Researcher: Our target is a Peptidase A2 domain-containing protein from Anaerolineales, with this sequence: MIPYDTQFDPPAIVLPVTIGGVVHRRPRIELSALIDTGADITAVPELLVERLKLYPVGRLQLEDANAVKTVVFTYEANMAMAKEPVKKMEVIVTPYPFAILGRDWLSDYYLLLDGPGRQFQLSTSVTS
The binder is a nanobody, and it starts as: QVQLVESVGGLVQPGDSLRLSCAASGPNFDYLIIAWFRQVPGKEREFVSHILPKGGTKYADSVEGRFTISRDSAKRTVYLQMNTLAPEDTAAYYCAASLLLFYDSRSPENYDSWGQGTLVTVSS

In silico complex, binder last:
């Protein structure tokens, strides 16, 4: 079990993620990444597009809670949690300084939230 | 791009309080991580505290419980309230900003913008 990250208010479900480009594999950086089951698509800080030389590979339409639709670019990035294989991701950008791991990322994992204990577990196998 | 200006520090006695401010000008204040570092001559800059865009905070062990960081979006300013000051708190204090939350957020090289620094002296 991993404790919630208390540098967030309220404390949040956060993991380190190493992010790099696909065409230009250096540099690679390790950021805090917020797990967000409400996000369809994983997002990285917009500044990384320039720093990691991420290339746009597509577009998609986003709809906010007010049904307002916006077309945004998607980018390819290599992303890894510690001890996990690198996963090539198609991501959008966020103005926030941390990455957001959406359901596209989370679909490979079981997520256990222990709210009273302020801790969580992310695993590739079912625990009983 | 973002410019940071610290308030004037001061000379205080042990046990006193002092509040520093860091005024930010330029873009993206609502998305900035703003941190305080301090430096004693001959030593590396030491992480003191930071505050995230939505108000979550982190403190060095040496100041936790005594120092409080806060932000005021209307004034585009971050404050460091320093209580129960001791001679070992004597240092130049710097504010710094970043648009990236590196997992190791305590290292000075992870911050892109820096204020000029302000001296706080706690008499011995």
């Amino acid at each position: 079990m991993i404790p919630y990250d208390t540098q967030f208010d309220p404390p949040a479900i956060v993991l380190p993620v190493t992010i790099g480009g696909v065409v230009h594999r250096r540099p690679r950086i390790e950021l805090s990444a917020l797990i967000d089951t409400g996000a369809d698509i994983t997002a990285v800080p917009e500044l990384l597009v320039e720093r990691l030389k991420l290339y746009p590979v597509g577009r998609l339409q986003l709809e906010d809670a007010n049904a307002v639709k916006t077309v945004v670019f998607t980018y390819e990035a290599n992303m890894a949690m510690a001890k996990e294989p690198v996963k090539k991701m198609e991501v959008i950008v966020t103005p926030y300084p941390f990455a957001i791991l959406g359901r596209d990322w989370l679909s490979d994992y079981y997520l256990l939230l222990d709210g009273p204990g302020r801790q969580f577990q992310l695993s590739t196998s079912v625990t009983s | 791009q973002v410019q940071l200006v610290e308030s004037v520090g001061g000379l205080v006695q042990p046990g006193d309080s002092l509040r520093l401010s860091c005024a930010a000008s330029g873009p993206n204040f609502d998305y900035l991580i703003i941190a305080w570092f301090r430096q004693v001559p001959g030593k590396e800059r030491e992480f003191v505290s930071h505050i995230l865009p939505k108000g979550g905070t982190k403190y060095a062990d040496s100041v936790e419980g005594r120092f409080t960081i806060s932000r005021d979006s209307a004034k585009r300013t971050v404050y460091l309230q320093m209580n129960t000051l001791a001679p070992e708190d004597t240092a130049a204090y710097y504010c710094a900003a970043s648009l990236l939350l590196f997992y190791d957020s305590r290292s000075p090289e992870n911050y892109d913008s820096w204020g000029q620094g302000t001296l706080v002296t706690v008499s011995s």

Modeller: Numbering runs sequentially along each chain, not by an antibody scheme. Nothing here is measured: the structures are model-built, and the binding outcomes are predictions scored from those modelled interfaces.

Researcher: Where does the starting nanobody sit?

Modeller: Mostly on its CDR3. Binder L100 lies against the target's L31, P45, L47, L48 and R51, while F102 covers the target's I29 and L31. L101 and Y103 also pair through their backbones, L101 with the target's S32 and P97, Y103 with its E30. Binder D112 forms a salt bridge with the target's R51. CDR2 works around the target's Q7 and F8, with H50 hydrogen-bonding to Q7, and CDR1 places Y31 and I33 near the target's P95, Y96 and P97.

Researcher: Take a candidate with two replacements, K54F in CDR2 and L101M in CDR3. K54 rests on the target's Y96; L101 packs among its F8, S32, P97 and F98, besides the backbone pairing. Do they tighten or loosen the grip?

Modeller: Neither, by the prediction; the starting design remains the best design so far. F54 shifts to the target's F8 and F98. M101 keeps all of L101's contacts and adds Q7. Methionine is also flexible and greasy, which probably explains why it substitutes so easily.

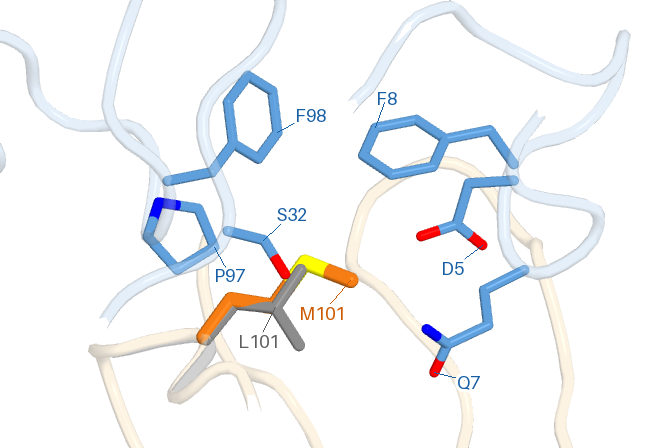
Close-up of L101M, with the old side chain gray, the new one orange, and target residues D5, Q7, F8, S32, P97 and F98 blue. Throughout, dashed lines are the polar contacts of just the one model drawn; the discussion ignores those that don't recur across predictions.

Researcher: Next, K54F together with L99P. K54 still starts on the target's Y96, and L99, in CDR3, only grazes its L47 and P97. Which way does predicted binding move?

Modeller: Upward, so both replacements are carried forward. F54 now packs on the target's Y96 and F98, and P99 settles against its L47. An aromatic ring suits those aromatic neighbours better than a charged lysine, I'd infer. But K54F brings no gain beside L101M, so it may not be enough alone, and nothing isolates L99P.

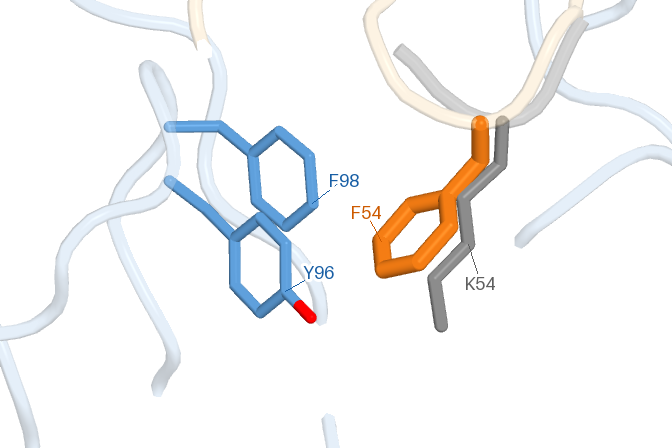
Close-up of K54F beside target residues Y96 and F98.

Researcher: Now L101P with Y103R. L101 has its packing and its backbone bonds to the target's S32 and P97; Y103 packs on P16 and E30 and pairs with E30 through its backbone. Is this the better binder?

Modeller: No, it is predicted to be far worse, and the best design so far stands. The model can't place either new residue reliably, so there are no new contacts to read. Proline lacks a backbone N–H and is rigid, so it may well upset the pairing at 101.

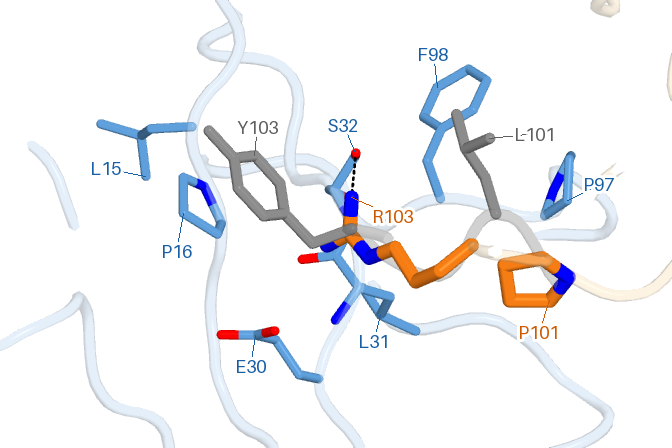
Close-up of L101P and Y103R near target residues L15, P16, E30, L31, S32, P97 and F98.

Researcher: A sanity check on P53Q plus S105H. P53, in CDR2, packs on the target's P97, and S105, in CDR3, is just within reach of Q7. Gain, loss or wash?

Modeller: A wash, as predicted, so neither replacement is kept. Q53 and H105 both lack a steady contact with the target, and the backbone bond between binder T57 and the target's Q7 disappears too. Those contacts probably contribute little.

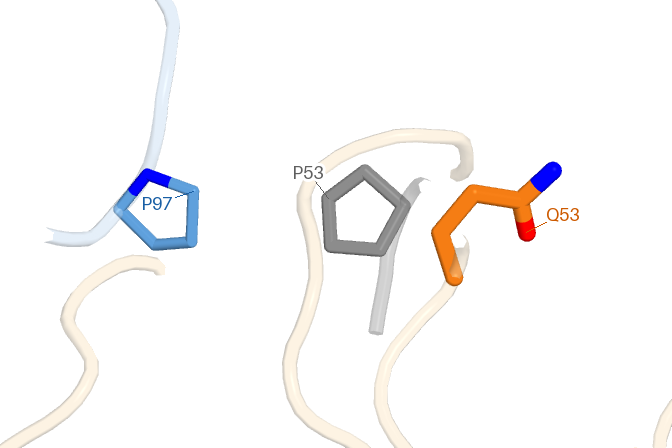
Close-up of P53Q near target residue P97.

Researcher: L101M returns, this time with Y103L. The old residues have the same contacts as before, including both sets of backbone bonds. Tighter or looser?

Modeller: Looser, according to the prediction, and the candidate is dropped. M101 reproduces L101's contacts. L103 packs on the target's P16, E30 and L31 but loses the backbone bond to E30, and T57 loses its bond to Q7. The missing pairing at 103 is the likelier cost, though the two replacements aren't separated.

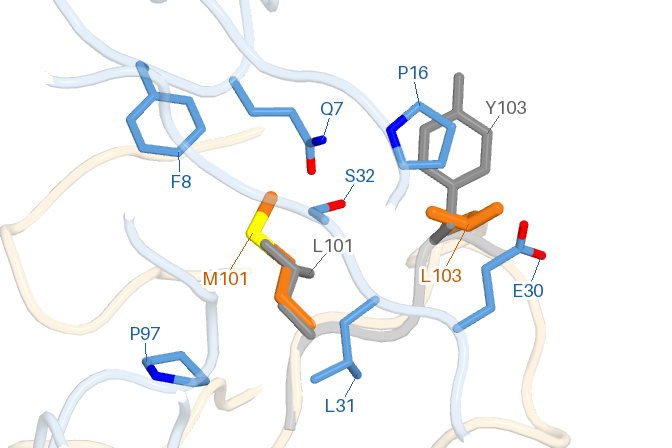
Close-up of L101M and Y103L beside target residues Q7, F8, P16, E30, L31, S32 and P97.

Researcher: Then L101M with F102Y. L101 is as described, and F102 packs on the target's I29 and L31. What direction does this take?

Modeller: Upward again in the prediction; M101 and Y102 join the best design so far. M101 holds the old contacts. Y102 stays on I29 and L31 and adds a hydrogen bond to the target's R51, even as L52 loses F8 and T57 loses its bond to Q7. Tyrosine's hydroxyl gives the ring a polar partner, a plausible source of the gain, but the pair is only tested together.

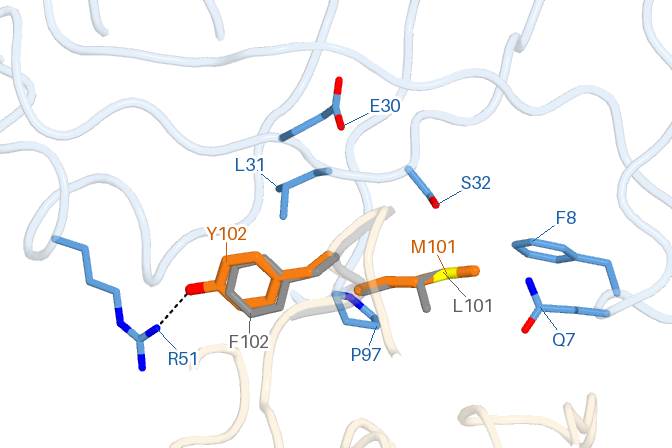
Close-up of L101M and F102Y beside target residues Q7, F8, E30, L31, S32, R51 and P97.

Researcher: Consider Y31R in CDR1 and G56Y in CDR2. Y31 packs on the target's P95 and Y96, while G56 hardly meets Q7. Is the result a better binder?

Modeller: No, a far worse one is predicted, and both are left out. R31 only brushes the target's P95 and P97. Y56, by contrast, packs on Q7, F8 and D9 and hydrogen-bonds to D9's backbone, and binder Y103 gains L15 and S32. The contacts don't explain so large a drop.

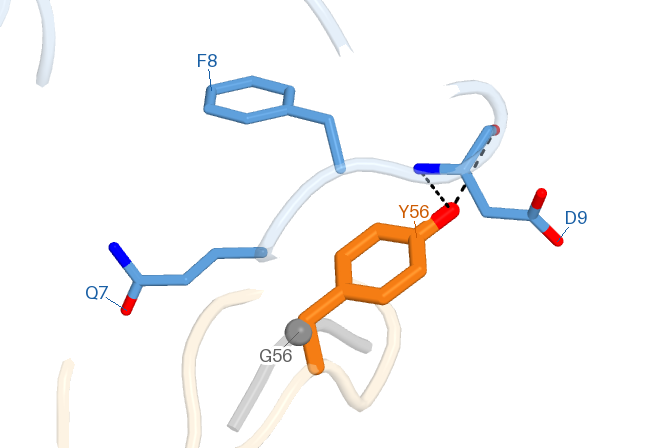
Close-up of G56Y beside target residues Q7, F8 and D9.

Researcher: How about I33L and Y103L? I33, in CDR1, packs on the target's P97; Y103 has P16, E30 and its backbone bond to E30. Gain, loss or wash?

Modeller: A large loss, by the prediction, so the best design so far is unchanged. L33 has no steady contact. L103 again covers P16, E30 and L31 without the backbone bond, while L52 gains F8 and M101 gains Q7. Losing the pairing at 103 may hurt here too, but I33L could share the blame.

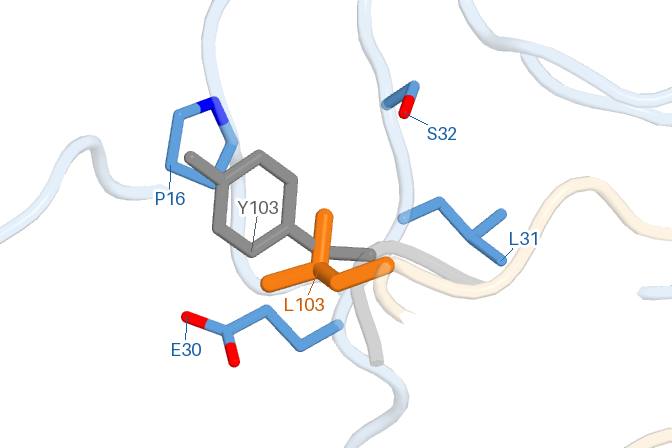
Close-up of Y103L beside target residues P16, E30, L31 and S32.

Researcher: Three replacements in CDR2: H50Y, F54Y and G56P. H50 hydrogen-bonds to the target's Q7, F54 packs on Y96, and G56 scarcely reaches Q7. Does the grip tighten or loosen?

Modeller: It loosens greatly in the prediction, and none of the three is kept. The model gives no trustworthy placement for the new side chains. One possibility is that proline stiffens a spot where glycine's freedom matters, but any of the three could be responsible.

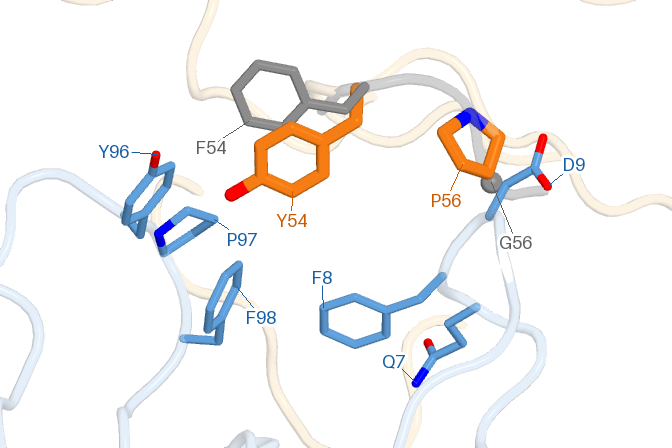
Close-up of F54Y and G56P near target residues Q7, F8, D9, Y96, P97 and F98.

Researcher: G56P again, now with Y31F and L100K. Y31 packs on the target's P95 and Y96, and L100 on its L31, P45, L47 and L48. Which direction?

Modeller: Sharply downward, as predicted, so all three are discarded. The new residues again can't be placed with confidence. Lysine would bring a charge to a largely greasy patch, a likely penalty, though G56P is a suspect as well.

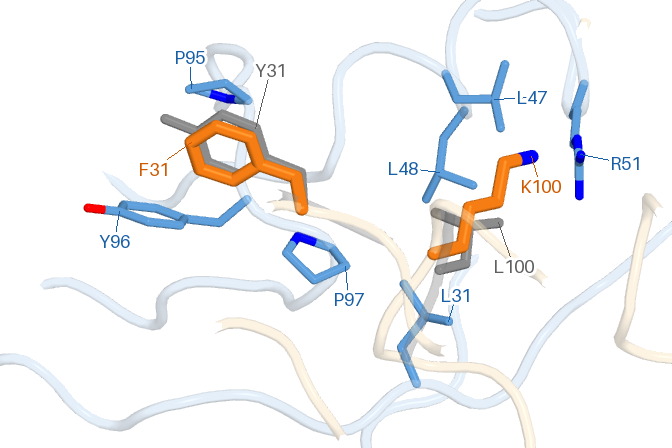
L100K and Y31F laid onto the earlier design's pose, near target residues L31, L47, L48, R51, P95, Y96 and P97.

Researcher: What about T57H, Y102W and D112W? T57 barely meets the target's Q7, Y102 packs on I29 and L31 and bonds to R51, and D112 has the salt bridge to R51. A better binder?

Modeller: No, it is predicted far worse and goes no further. H57 makes a backbone bond with Q7. W102 keeps I29 and L31 but not the bond to R51, and W112 packs on L47 and R51. Elsewhere, L52 gains F8, F54 gains F98 and M101 gains Q7. The probable cost is the lost salt bridge: tryptophan has no negative charge to offer R51.

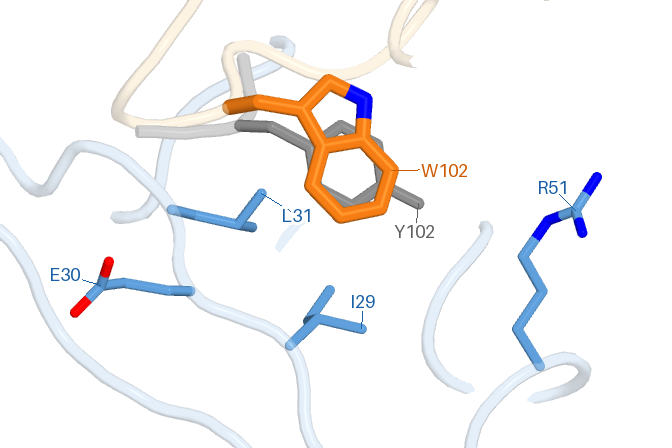
Close-up of Y102W beside target residues I29, E30, L31 and R51.

Researcher: And K58R with M101I? K58, in CDR2, only skims the target's Q7; M101 packs on F8, S32, P97 and F98 and keeps the backbone pairing with S32 and P97. Gain, loss or wash?

Modeller: A loss in the prediction, so K58 and M101 stay. The contacts don't account for it: R58 packs on Q7, I101 keeps everything M101 has, L52 gains F8, and S105 gains a hydrogen bond to Q7. Only Y31's packing on P95 goes.

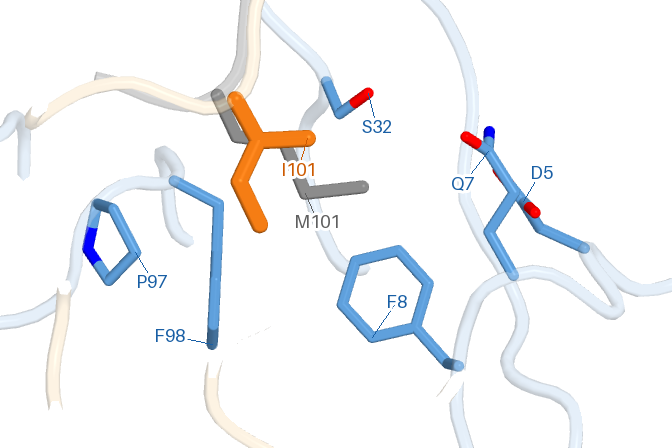
Close-up of M101I beside target residues D5, Q7, F8, S32, P97 and F98.

Researcher: Y102W comes up again, with D112E. Y102 has I29, L31 and the bond to the target's R51; D112 has its salt bridge to R51. Tighter or looser?

Modeller: Much looser, it is predicted, and the best design so far holds. W102 packs on I29 and L31 without the bond to R51. E112 still forms the salt bridge, so charge alone doesn't rescue this candidate. Tryptophan's extra bulk and glutamate's extra length are both possible causes.

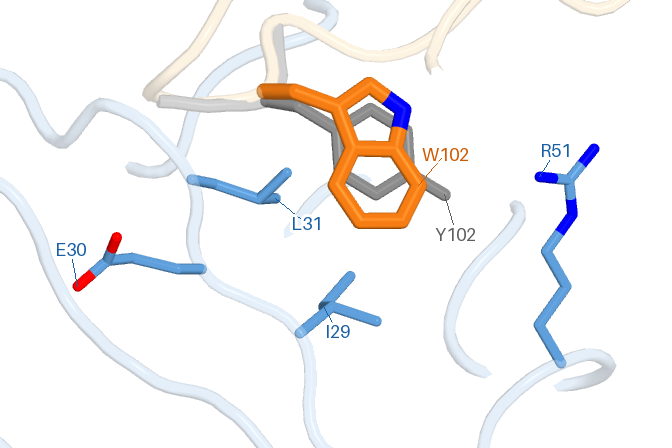
Close-up of Y102W, from the candidate that also carries D112E, beside target residues I29, E30, L31 and R51.

Researcher: Try L52V, L100I and Y103Q. L52 packs on the target's Q7, L100 on L31, P45, L47 and L48, and Y103 on P16 and E30 with its backbone bond. Where does binding go?

Modeller: Far downward in the prediction; nothing is carried over. V52 hardly meets Q7. I100 holds L31 and L48 and picks up R51, but gives up P45 and L47. Q103 keeps the backbone bond, packs on P16, E30 and L31, and hydrogen-bonds to S32, while Y102 loses L31. The thinner greasy packing at 52 and 100 is a reasonable suspect.

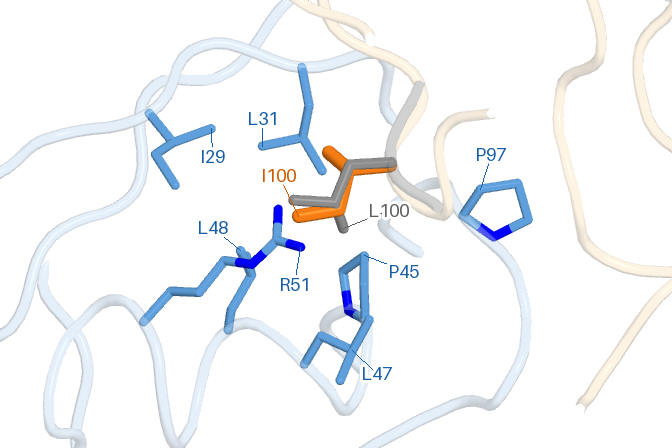
Close-up of L100I beside target residues I29, L31, P45, L47, L48, R51 and P97.

Researcher: Now L52F, P99T and L100V. L52 packs on the target's Q7, P99 on L47, and L100 on L31, P45, L47 and L48. Is it the better binder?

Modeller: No, much worse by the prediction, and all three are rejected. None of the new side chains has a reliable placement. Valine is shorter than leucine and may fill the patch around L47 less well, but the other two changes can't be cleared.

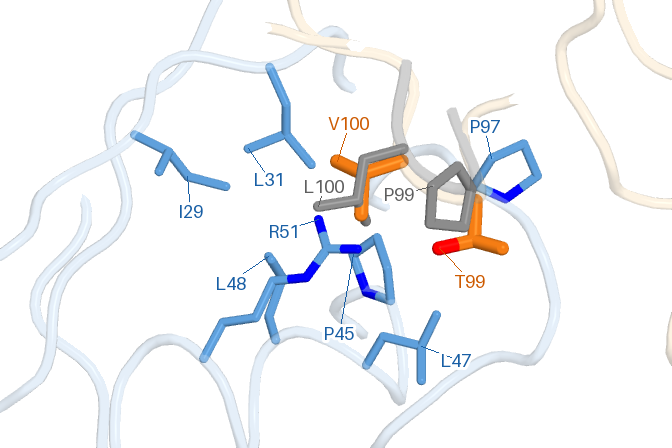
Close-up of L100V and P99T near target residues I29, L31, P45, L47, L48, R51 and P97.

Researcher: I33F, P53L and L100Y together? I33 and P53 both pack on the target's P97, and L100 has L31, P45, L47 and L48. Gain, loss or wash?

Modeller: A heavy loss is predicted, so the best design so far is still unchanged. F33 barely nears Q7, and L53 finds nothing steady. Y100 packs on P45, L47, L48 and R51 and hydrogen-bonds to L47's backbone, but leaves L31. H50 and M101 gain packing on Q7, and F54 on F98. Tyrosine may simply be too large or too polar for leucine's place.

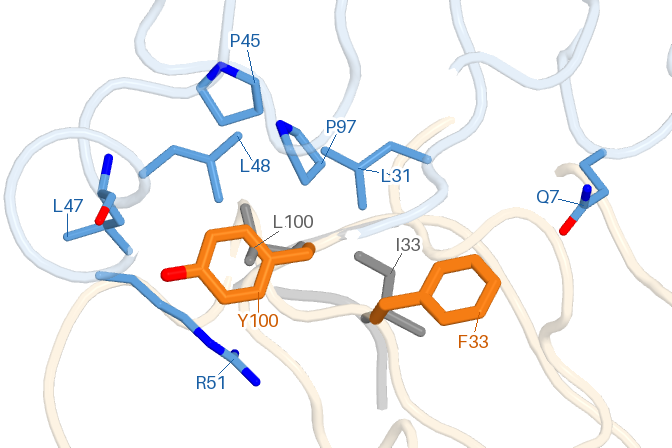
Close-up of L100Y and I33F beside target residues Q7, L31, P45, L47, L48, R51 and P97.

Researcher: Here are three CDR3 replacements away from the contact surface: S98T, S105P and R106G. None of the old residues has a steady contact with the target. Tighter or looser?

Modeller: Tighter, in the prediction, and all three are carried forward. The new residues don't touch the target either. F54 gains F98 and Y103 gains L15, yet Y31 loses P95 and Y96, and I33 loses P97. Contacts alone don't explain the gain; proline and glycine change backbone freedom, so the loop's shape may be involved.

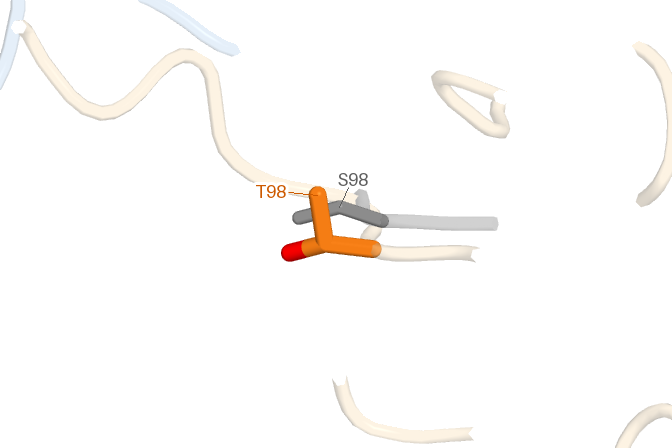
Close-up of S98T, with no target residue near enough to be drawn.

Researcher: And L52K with D112E? L52 packs on the target's Q7, and D112 holds the salt bridge to R51. Which way does this one go?

Modeller: Steeply downward, as predicted, so L52 and D112 remain. K52 still packs on Q7 and E112 still bridges to R51, but F54 loses F8 and K58 loses Q7. Lysine's charge may sit poorly near F8, though D112E could equally be at fault.

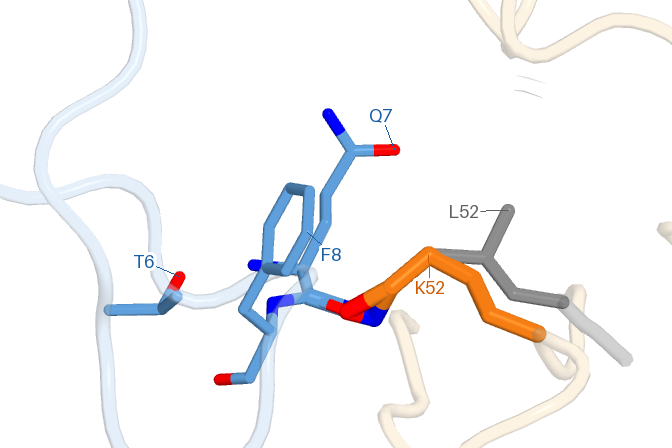
Close-up of L52K beside target residues T6, Q7 and F8.

Researcher: So which design comes out on top?

Modeller: The one carrying K54F, L99P, L101M, F102Y, S98T, S105P and R106G, predicted far better than the start: QVQLVESVGGLVQPGDSLRLSCAASGPNFDYLIIAWFRQVPGKEREFVSHILPFGGTKYADSVEGRFTISRDSAKRTVYLQMNTLAPEDTAAYYCAATPLMYYDPGSPENYDSWGQGTLVTVSS

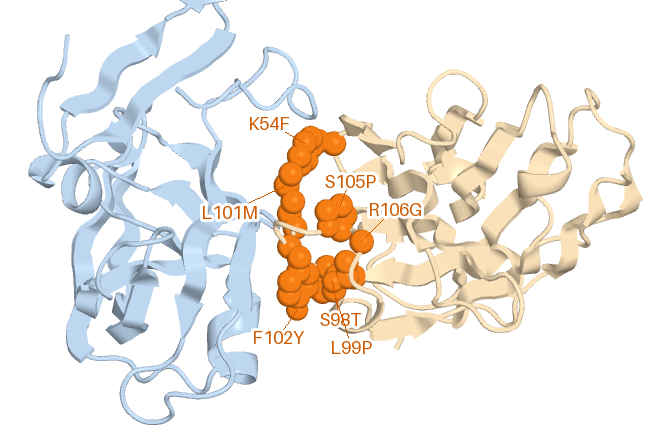
The whole complex, target pale blue and binder pale orange, with side chains that differ from the start shown as orange spheres.

Researcher: What does this target want from a binder, then?

Modeller: The predictions favor a greasy CDR3 core with polar anchors. Leucine at 100 should cover the target's P45, L47 and L48; isoleucine, valine, lysine and tyrosine there all appear in far weaker candidates, though never alone. At 101, leucine or methionine suits the patch around F8 and P97 while the backbone pairs with S32 and P97; proline and isoleucine are poor bets.

Researcher: And the rest of CDR3?

Modeller: Favor tyrosine at 102, over I29 and L31, and at 103, beside P16 and E30. Y102's bond to R51 isn't a steady feature of the top model, so I wouldn't lean on it. Keep aspartate at 112 for R51: glutamate preserves the salt bridge, yet both candidates with it fare badly. Proline at 99 looks favorable against L47, with its share of the credit unproven.

Researcher: What about the other loops?

Modeller: In CDR2, the predictions favor histidine at 50 and leucine at 52 near Q7, phenylalanine at 54 near F8 and F98, and glycine at 56, where tyrosine and proline both accompany large losses. Position 53 looks tolerant of glutamine. CDR1 is less clear: changes at 31 and 33 accompany losses, yet the top design does without their packing. And the gain from 98, 105 and 106 suggests that residues off the interface deserve attention too.